Engineer: The target is an Asp23/Gls24 family envelope stress response protein from Actinomycetes: MTLLQDNRTPEPAVIDGIDVDAVAAAVAGSAGVTALDGGPFGAVATYLPGRKVTGVVIGNGRVKVQVRSRWGVPAADLAASITAALAPLTGHRPVDVVIADIDDPPLSPSFRVPDGPPWPEPGLPPV

The starting minibinder is: GPPRELDEDELREIIREYARRRGLPYDPRRYSPRDFTAYELRRITREVRGLPHFKLRFPSPPR

Predicted structure:
Amino acid sequence: MTLLQDNRTPEPAVIDGIDVDAVAAAVAGSAGVTALDGGPFGAVATYLPGRKVTGVVIGNGRVKVQVRSRWGVPAADLAASITAALAPLTGHRPVDVVIADIDDPPLSPSFRVPDGPPWPEPGLPPV
Amino acid sequence: GPPRELDEDELREIIREYARRRGLPYDPRRYSPRDFTAYELRRITREVRGLPHFKLRFPSPPR
Repeated sequence: MTLLQDNRTPEPAVIDGIDVDAVAAAVAGSAGVTALDGGPFGAVATYLPGRKVTGVVIGNGRVKVQVRSRWGVPAADLAASITAALAPLTGHRPVDVVIADIDDPPLSPSFRVPDGPPWPEPGLPPV
Repeated sequence: GPPRELDEDELREIIREYARRRGLPYDPRRYSPRDFTAYELRRITREVRGLPHFKLRFPSPPR
């Protein structure tokens, strides 16, 4: 009997007490994230025997996740979504959210990238 | 080398310089780099620093 066991292996990928596969899944499901981002040559990852988890790095008491952002999402919304999704998985450890790339703007015959960045309305009190 | 990671403090400085160059009103008590999309931050940073690529780093707050 010959089995390809990759997708059926129950072995958790635990580094420093953190389930790395669970982190990746939670990041990928977070609002505003289109993909985990491995950087050039896929180097940003957790390396495991026979495989890697792209865009997740555990070390020095920290969890770093590197992502591709959906077009038009404020950086705070993206970071908050990821931080909230990771809270039950990372315990007390600080989380670094790194936005490494952005989806292309919407494609349509009438769409044009604005000449300059919009200047947001000042509206929130300093709190 | 790998693209630079810019944190919130560096982004605040970049946004301030952008506003200065363009004569825009800027009040650091009312604006946060986190209020911008990643696209907006990329364009501002390219104008101010000439960086073709960079990454945005948002650490969790200290606890």

All structures and binding effects here are computed predictions, not measurements.

Does Tyr31Arg/Pro62Ala in the binder hurt or help binding?

Analyst: It is predicted to help, and this variant becomes the parent. Binder loop position 31 trades target Pro122 for Trp119, while Ala62 meets target Pro94, where the proline had no steady contact. Binder Arg42 and Arg43 also gain hydrogen bonds to the target backbone. Neither mutation can be credited alone.

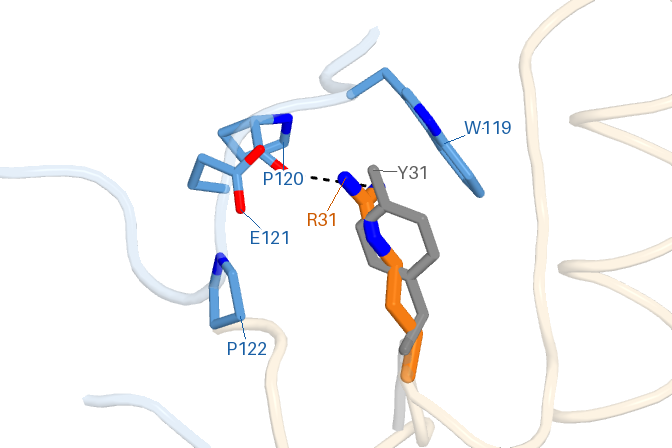
Tyr31Arg beside target Trp119 and Pro122, with the old side chain gray, the new one orange and target residues blue. Throughout, dashed lines are the polar contacts of just the one model drawn; a bond that most other predictions lack is treated as absent in the text.

Engineer: Does Lys55Pro help or hurt?

Analyst: It helps predicted binding and is carried forward. The binder's loop lysine hydrogen-bonds to target Gln66 and touches Val98 and Ala100, but sits near the target's positive Lys64. Proline keeps only the Ala100 contact. Removing repulsion, or stiffening the approach to the binder's strand, may outweigh the losses.

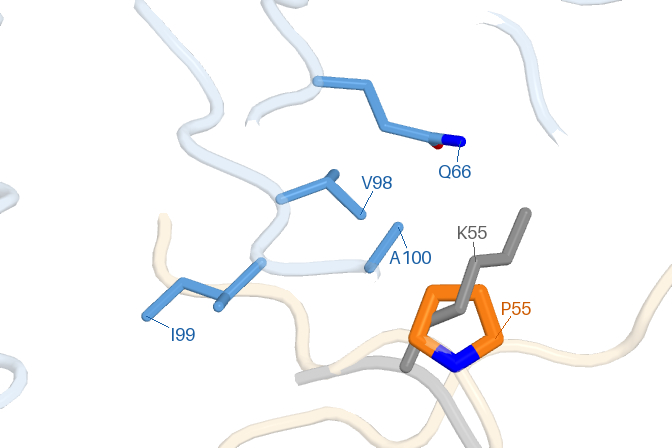
Lys55Pro beside target Gln66, Val98 and Ala100.

Engineer: Where does Ala19Ile/Thr37Val stand relative to the parent?

Analyst: Far behind in predicted binding, with no reliable placement on the target. In the parent, Ala19 of the first helix rests against target Trp119, and loop residue Thr37 against target Gly72, Val73 and Pro74. Added bulk or the lost hydroxyl could be responsible.

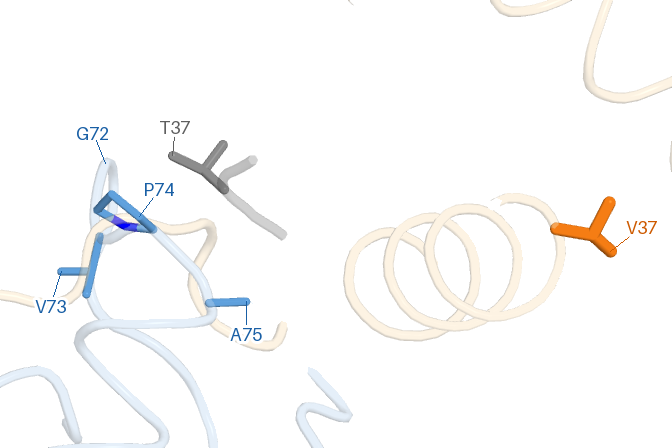
Thr37Val overlaid on the parent's pose, beside target Gly72, Val73 and Pro74.

Engineer: What would you anticipate from Tyr18Leu/Arg57Gln?

Analyst: A large predicted decline, with the binding arrangement left uncertain. The binder gives up a first-helix aromatic ring against target Trp119 and a salt bridge from its strand to target Asp96. Either loss might matter.

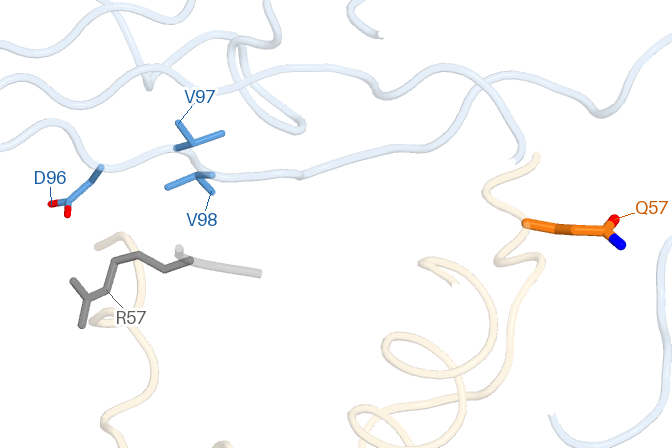
Arg57Gln overlaid on the parent's pose, beside target Asp96 and Val98.

Engineer: Is binding worse or better with Glu5Trp?

Analyst: Far worse in the prediction, which yields no dependable complex. Binder Glu5, in a loop, forms a salt bridge with target Lys64 and touches Val98. Tryptophan is bulky and cannot pair with that charge, suggesting this spot prefers an acid.

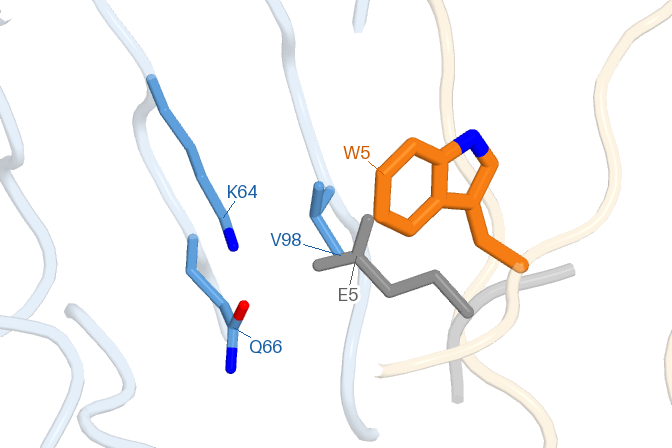
Glu5Trp beside target Lys64, Gln66 and Val98.

Engineer: Does Leu24Arg damage binding?

Analyst: It doesn't; predicted binding is about the same, and the parent stays. The binder's loop leucine lies against target Trp119, whereas arginine only grazes Trp119 and Pro120. Binder Arg42 and Arg43 also lose hydrogen bonds to the target backbone, so these particular contacts seem dispensable.

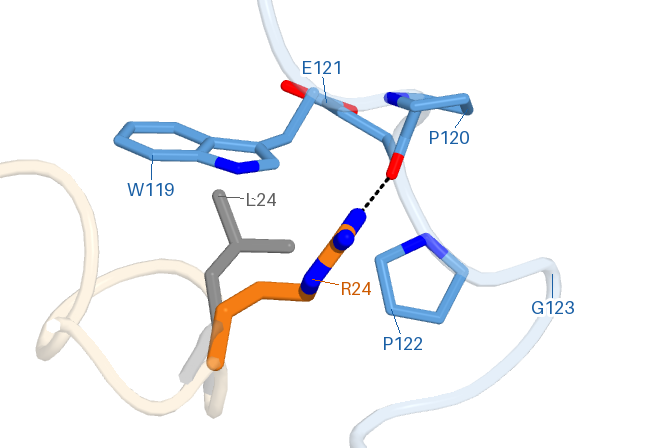
Leu24Arg beside target Trp119 and Pro120.

Engineer: Say whether Ile15Leu/His53Pro hurts or helps.

Analyst: It hurts predicted binding badly, leaving no trustworthy pose. Binder Ile15 meets target Trp119 from the first helix, while binder His53 has no steady target contact. Leucine might alter the packing, or proline might distort its loop.

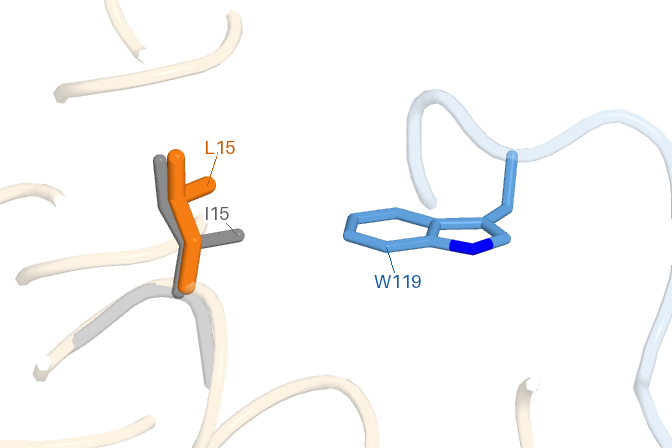
Ile15Leu overlaid on the parent's pose, beside target Trp119.

Engineer: Does Ile15Leu/Pro55Arg/Ser60Pro help or hurt?

Analyst: It is predicted to hurt greatly. Binder Leu15 still meets target Trp119, and Arg55 reaches target Gln66 and Val98 as well as Ala100. Binder Pro60 touches target Pro94 but loses serine's backbone hydrogen bond with target Val95. Proline has no amide hydrogen to donate, which makes it a suspect, though Ile15Leu now appears in two poor variants.

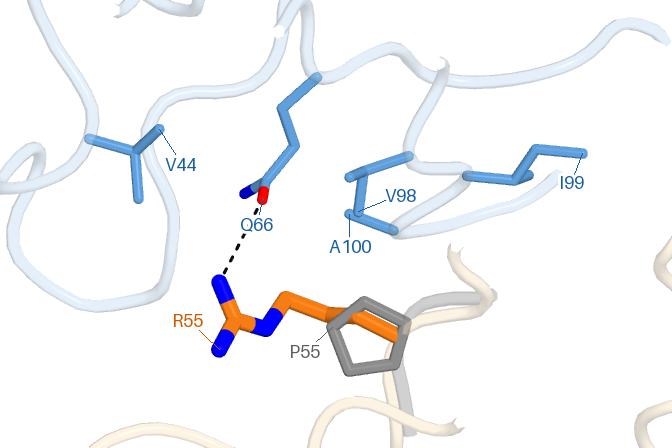
Pro55Arg beside target Gln66, Val98 and Ala100.

Engineer: Where does Arg22His/Phe36Trp/Pro59Arg stand?

Analyst: Ahead in predicted binding, so it becomes the parent. In the binder's first helix, His22 settles against target Pro117, which arginine only brushed. The larger ring of loop residue Trp36 adds target Pro120, keeping Trp119 and the backbone bond to Ala75. On the binder's strand, Arg59 turns a glancing contact into a salt bridge with target Asp96, despite target Arg62 nearby, while binder Arg57 gives up its own bridge. The gain belongs to the set.

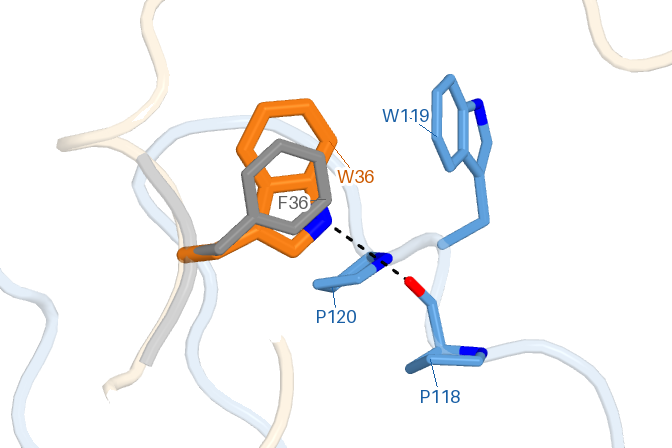
Phe36Trp beside target Pro118, Trp119 and Pro120.

Engineer: What would you expect from Glu5Gln/Thr37Val/Leu56Tyr?

Analyst: A steep predicted decline, without a convincing complex. Glutamine removes the charge facing target Lys64, and valine removes the hydroxyl near target Gly72 to Pro74. Binder Leu56 pairs its backbone with target Ile99, which a larger side chain might disturb. These effects cannot be separated.

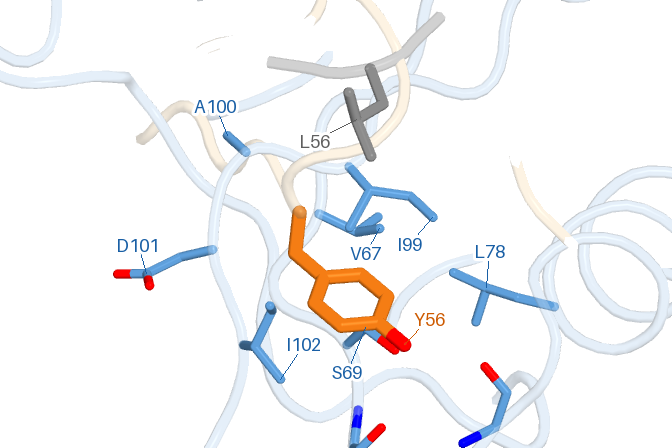
Leu56Tyr overlaid on the parent's pose, beside target Val67, Leu78 and Ile99.

Engineer: Is binding worse or better with Tyr18Trp?

Analyst: Worse, as modelled. Binder Tyr18 covers target Pro117, Pro118 and Trp119; tryptophan exchanges Pro118 for Gly116. Binder Trp36 also trades target Pro120 for Pro117, so the bigger ring may upset neighbouring packing.

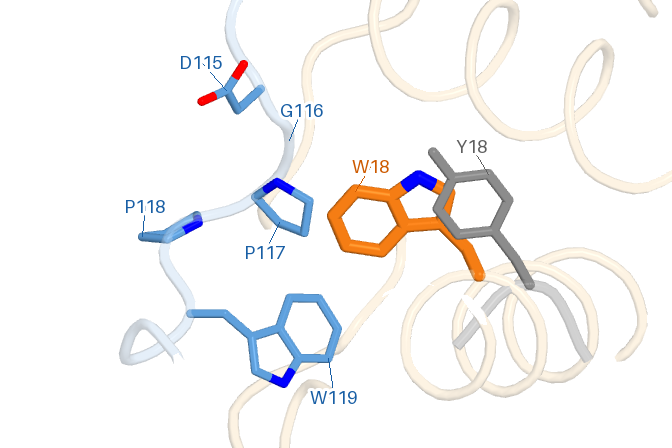
Tyr18Trp beside target Gly116 to Trp119.

Engineer: Assess whether reverting with Arg59Pro damages binding.

Analyst: It does; predicted binding suffers. Proline only skims target Arg62, Val95 and Asp96. Binder Arg57 recovers its salt bridge to target Asp96, but apparently cannot compensate. This isolates a benefit from arginine at binder position 59.

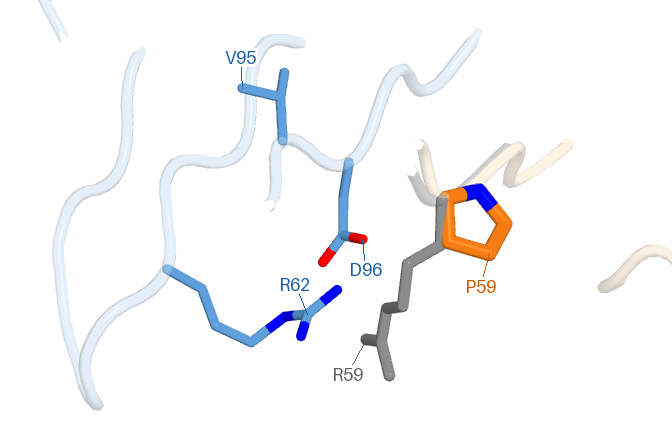
Arg59Pro beside target Arg62, Val95 and Asp96.

Engineer: Does Glu5Arg/Ile44Leu hurt or help binding?

Analyst: It hurts severely in the prediction, and the binder's placement is uncertain. Arginine puts a positive charge where glutamate paired with target Lys64. That seems the likelier cause, since Ile44 in the binder's second helix only brushes target Pro118, but neither mutation is isolated.

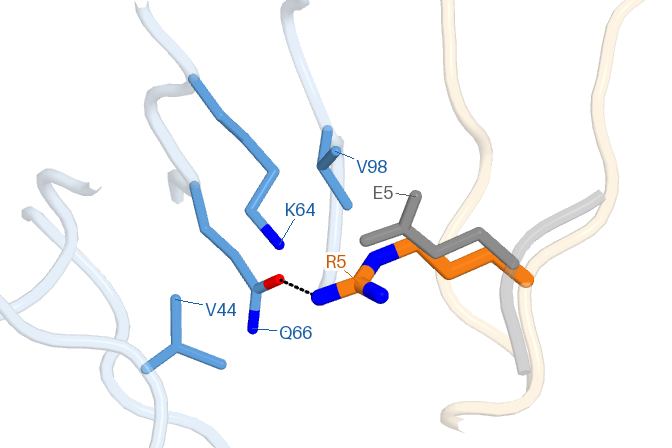
Glu5Arg beside target Lys64, Gln66 and Val98.

Engineer: Does Arg16Glu/Arg59Pro help or hurt?

Analyst: It hurts predicted binding. Position 16 in the binder's first helix has no steady target contact with either residue. The contact changes match Arg59Pro alone, so losing that arginine's bridge to target Asp96 could suffice.

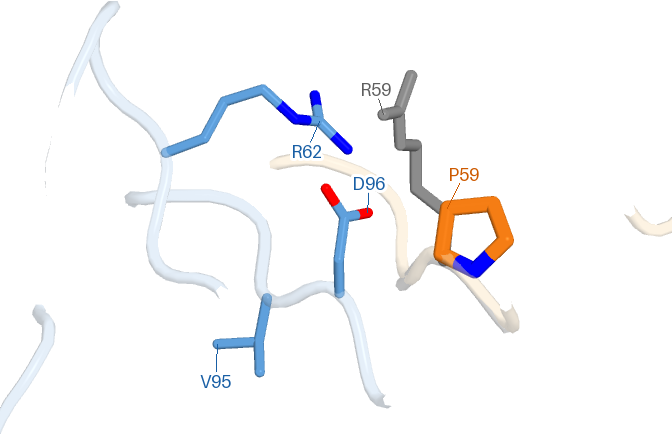
Arg59Pro with target Arg62, Val95 and Asp96.

Engineer: How does Arg34Glu/Asp35Pro/Phe58Ser compare with the parent?

Analyst: It is predicted to fall far behind, with no credible pose. In the parent, binder loop residue Arg34 makes backbone bonds with target Ala75 and Ala76, binder Asp35 touches target Pro122, and the binder's strand residue Phe58 nestles against target Ala75 and Ile99. Serine would forfeit that hydrophobic packing, and the other mutations might reshape the loop.

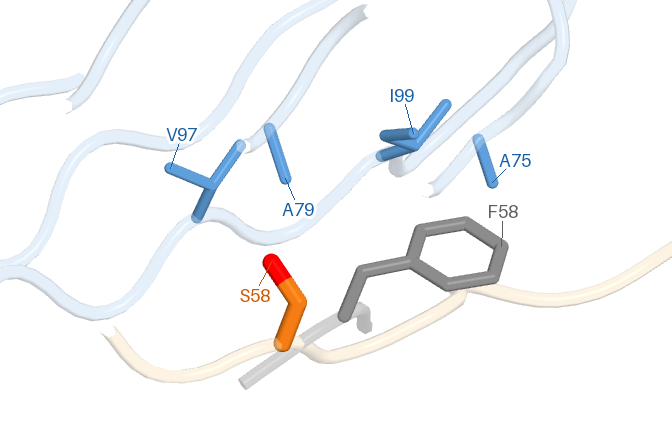
Phe58Ser beside target Ala75, Val97 and Ile99.

Engineer: What would you anticipate from Ile15Phe/Arg59Leu?

Analyst: A large predicted decline. Binder Phe15 still touches target Trp119, and Leu59 touches target Asp96 but cannot form a salt bridge. Binder Arg42 also loses its bridge to target Asp101, and binder Arg63 its backbone bond with target His92, suggesting wider loosening from either mutation or both.

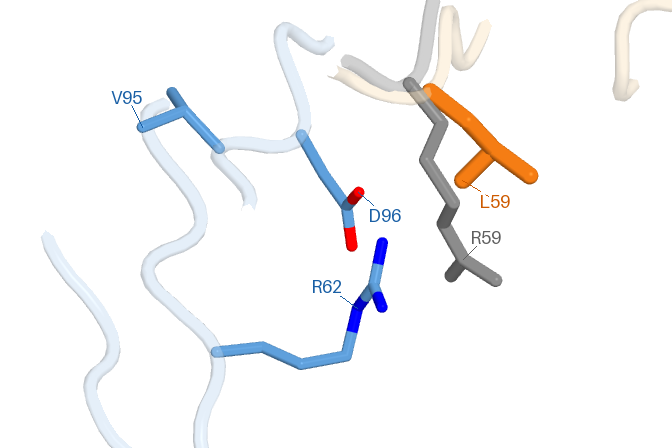
Arg59Leu beside target Arg62, Val95 and Asp96.

Engineer: Is binding worse or better with Glu5Trp/Arg59Trp?

Analyst: Far worse by prediction, with no reliable arrangement. The binder loses its charged partners for target Lys64 and Asp96. Glu5Trp alone already fares very badly, so the share due to Arg59Trp is unclear.

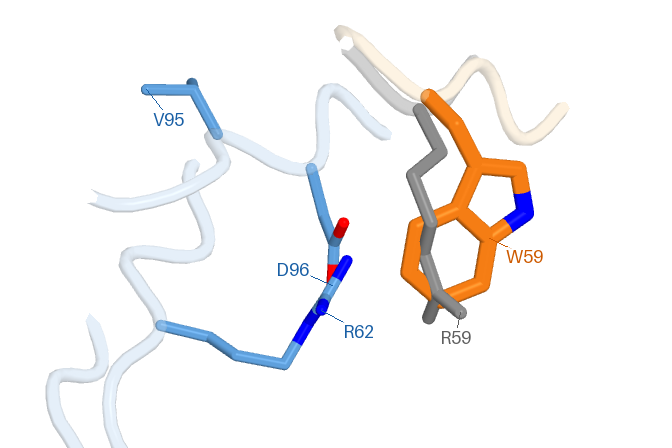
Arg59Trp beside target Arg62, Val95 and Asp96.

Engineer: Does Ala38Phe damage binding?

Analyst: It doesn't; predicted binding holds about level, and the parent stays. From the binder's second helix, alanine touches target Ile99 and Ile102, and phenylalanine adds Ala100 and Asp101. Binder Arg42 loses contact with target Ile102, perhaps offsetting that.

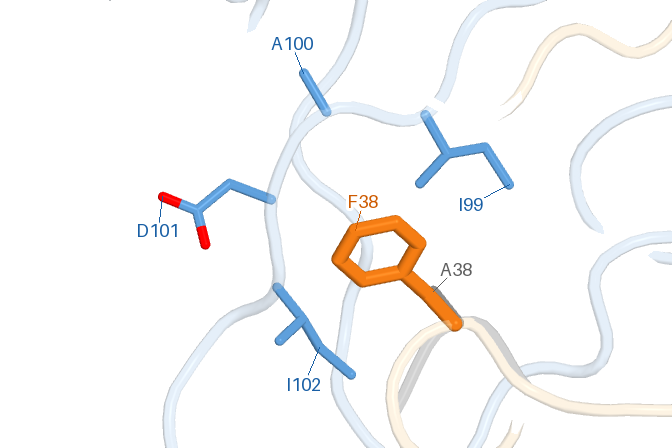
Ala38Phe beside target Ile99 to Ile102.

Engineer: Which design is best overall?

Analyst: The one carrying Arg22His/Tyr31Arg/Phe36Trp/Lys55Pro/Pro59Arg/Pro62Ala, which has a confidently modelled interface and far better predicted binding than the start: GPPRELDEDELREIIREYARRHGLPYDPRRRSPRDWTAYELRRITREVRGLPHFPLRFRSPAR

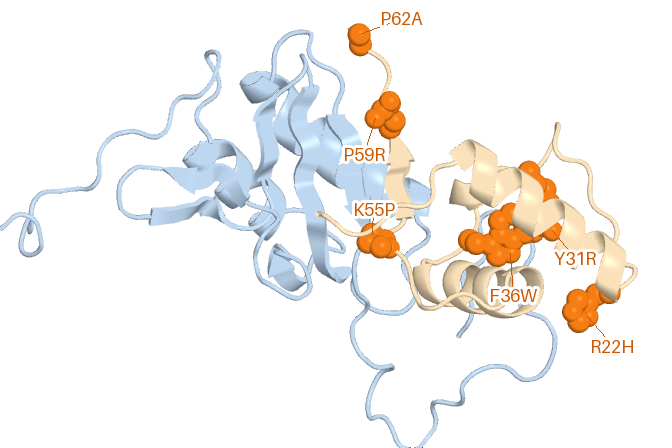
The final complex, with the target pale blue, the binder pale orange and mutated side chains as orange spheres.

Engineer: What does this target want from a binder?

Analyst: The predictions favor backbone pairing along target Val95 to Ile99, flanked by complementary charges: binder Glu5 for target Lys64, and binder Arg59 for target Asp96. They prefer proline to lysine at binder position 55.

Around target Trp119 and its neighbouring prolines, the best model places the binder's hydrophobic and aromatic Ile15, Tyr18, Ala19 and Trp36. Binder Thr37 meets the target loop at Val73, and binder Phe58 covers target Ala75 and Ile99. Of these, only Tyr18 is changed alone, so the other preferences are tentative.

The predictions argue against replacing binder Glu5 or Arg59, enlarging Tyr18 and, less certainly, altering Ile15 or Thr37 or putting proline at 60. Arginine at 24 and phenylalanine at 38 are tolerated without a predicted gain.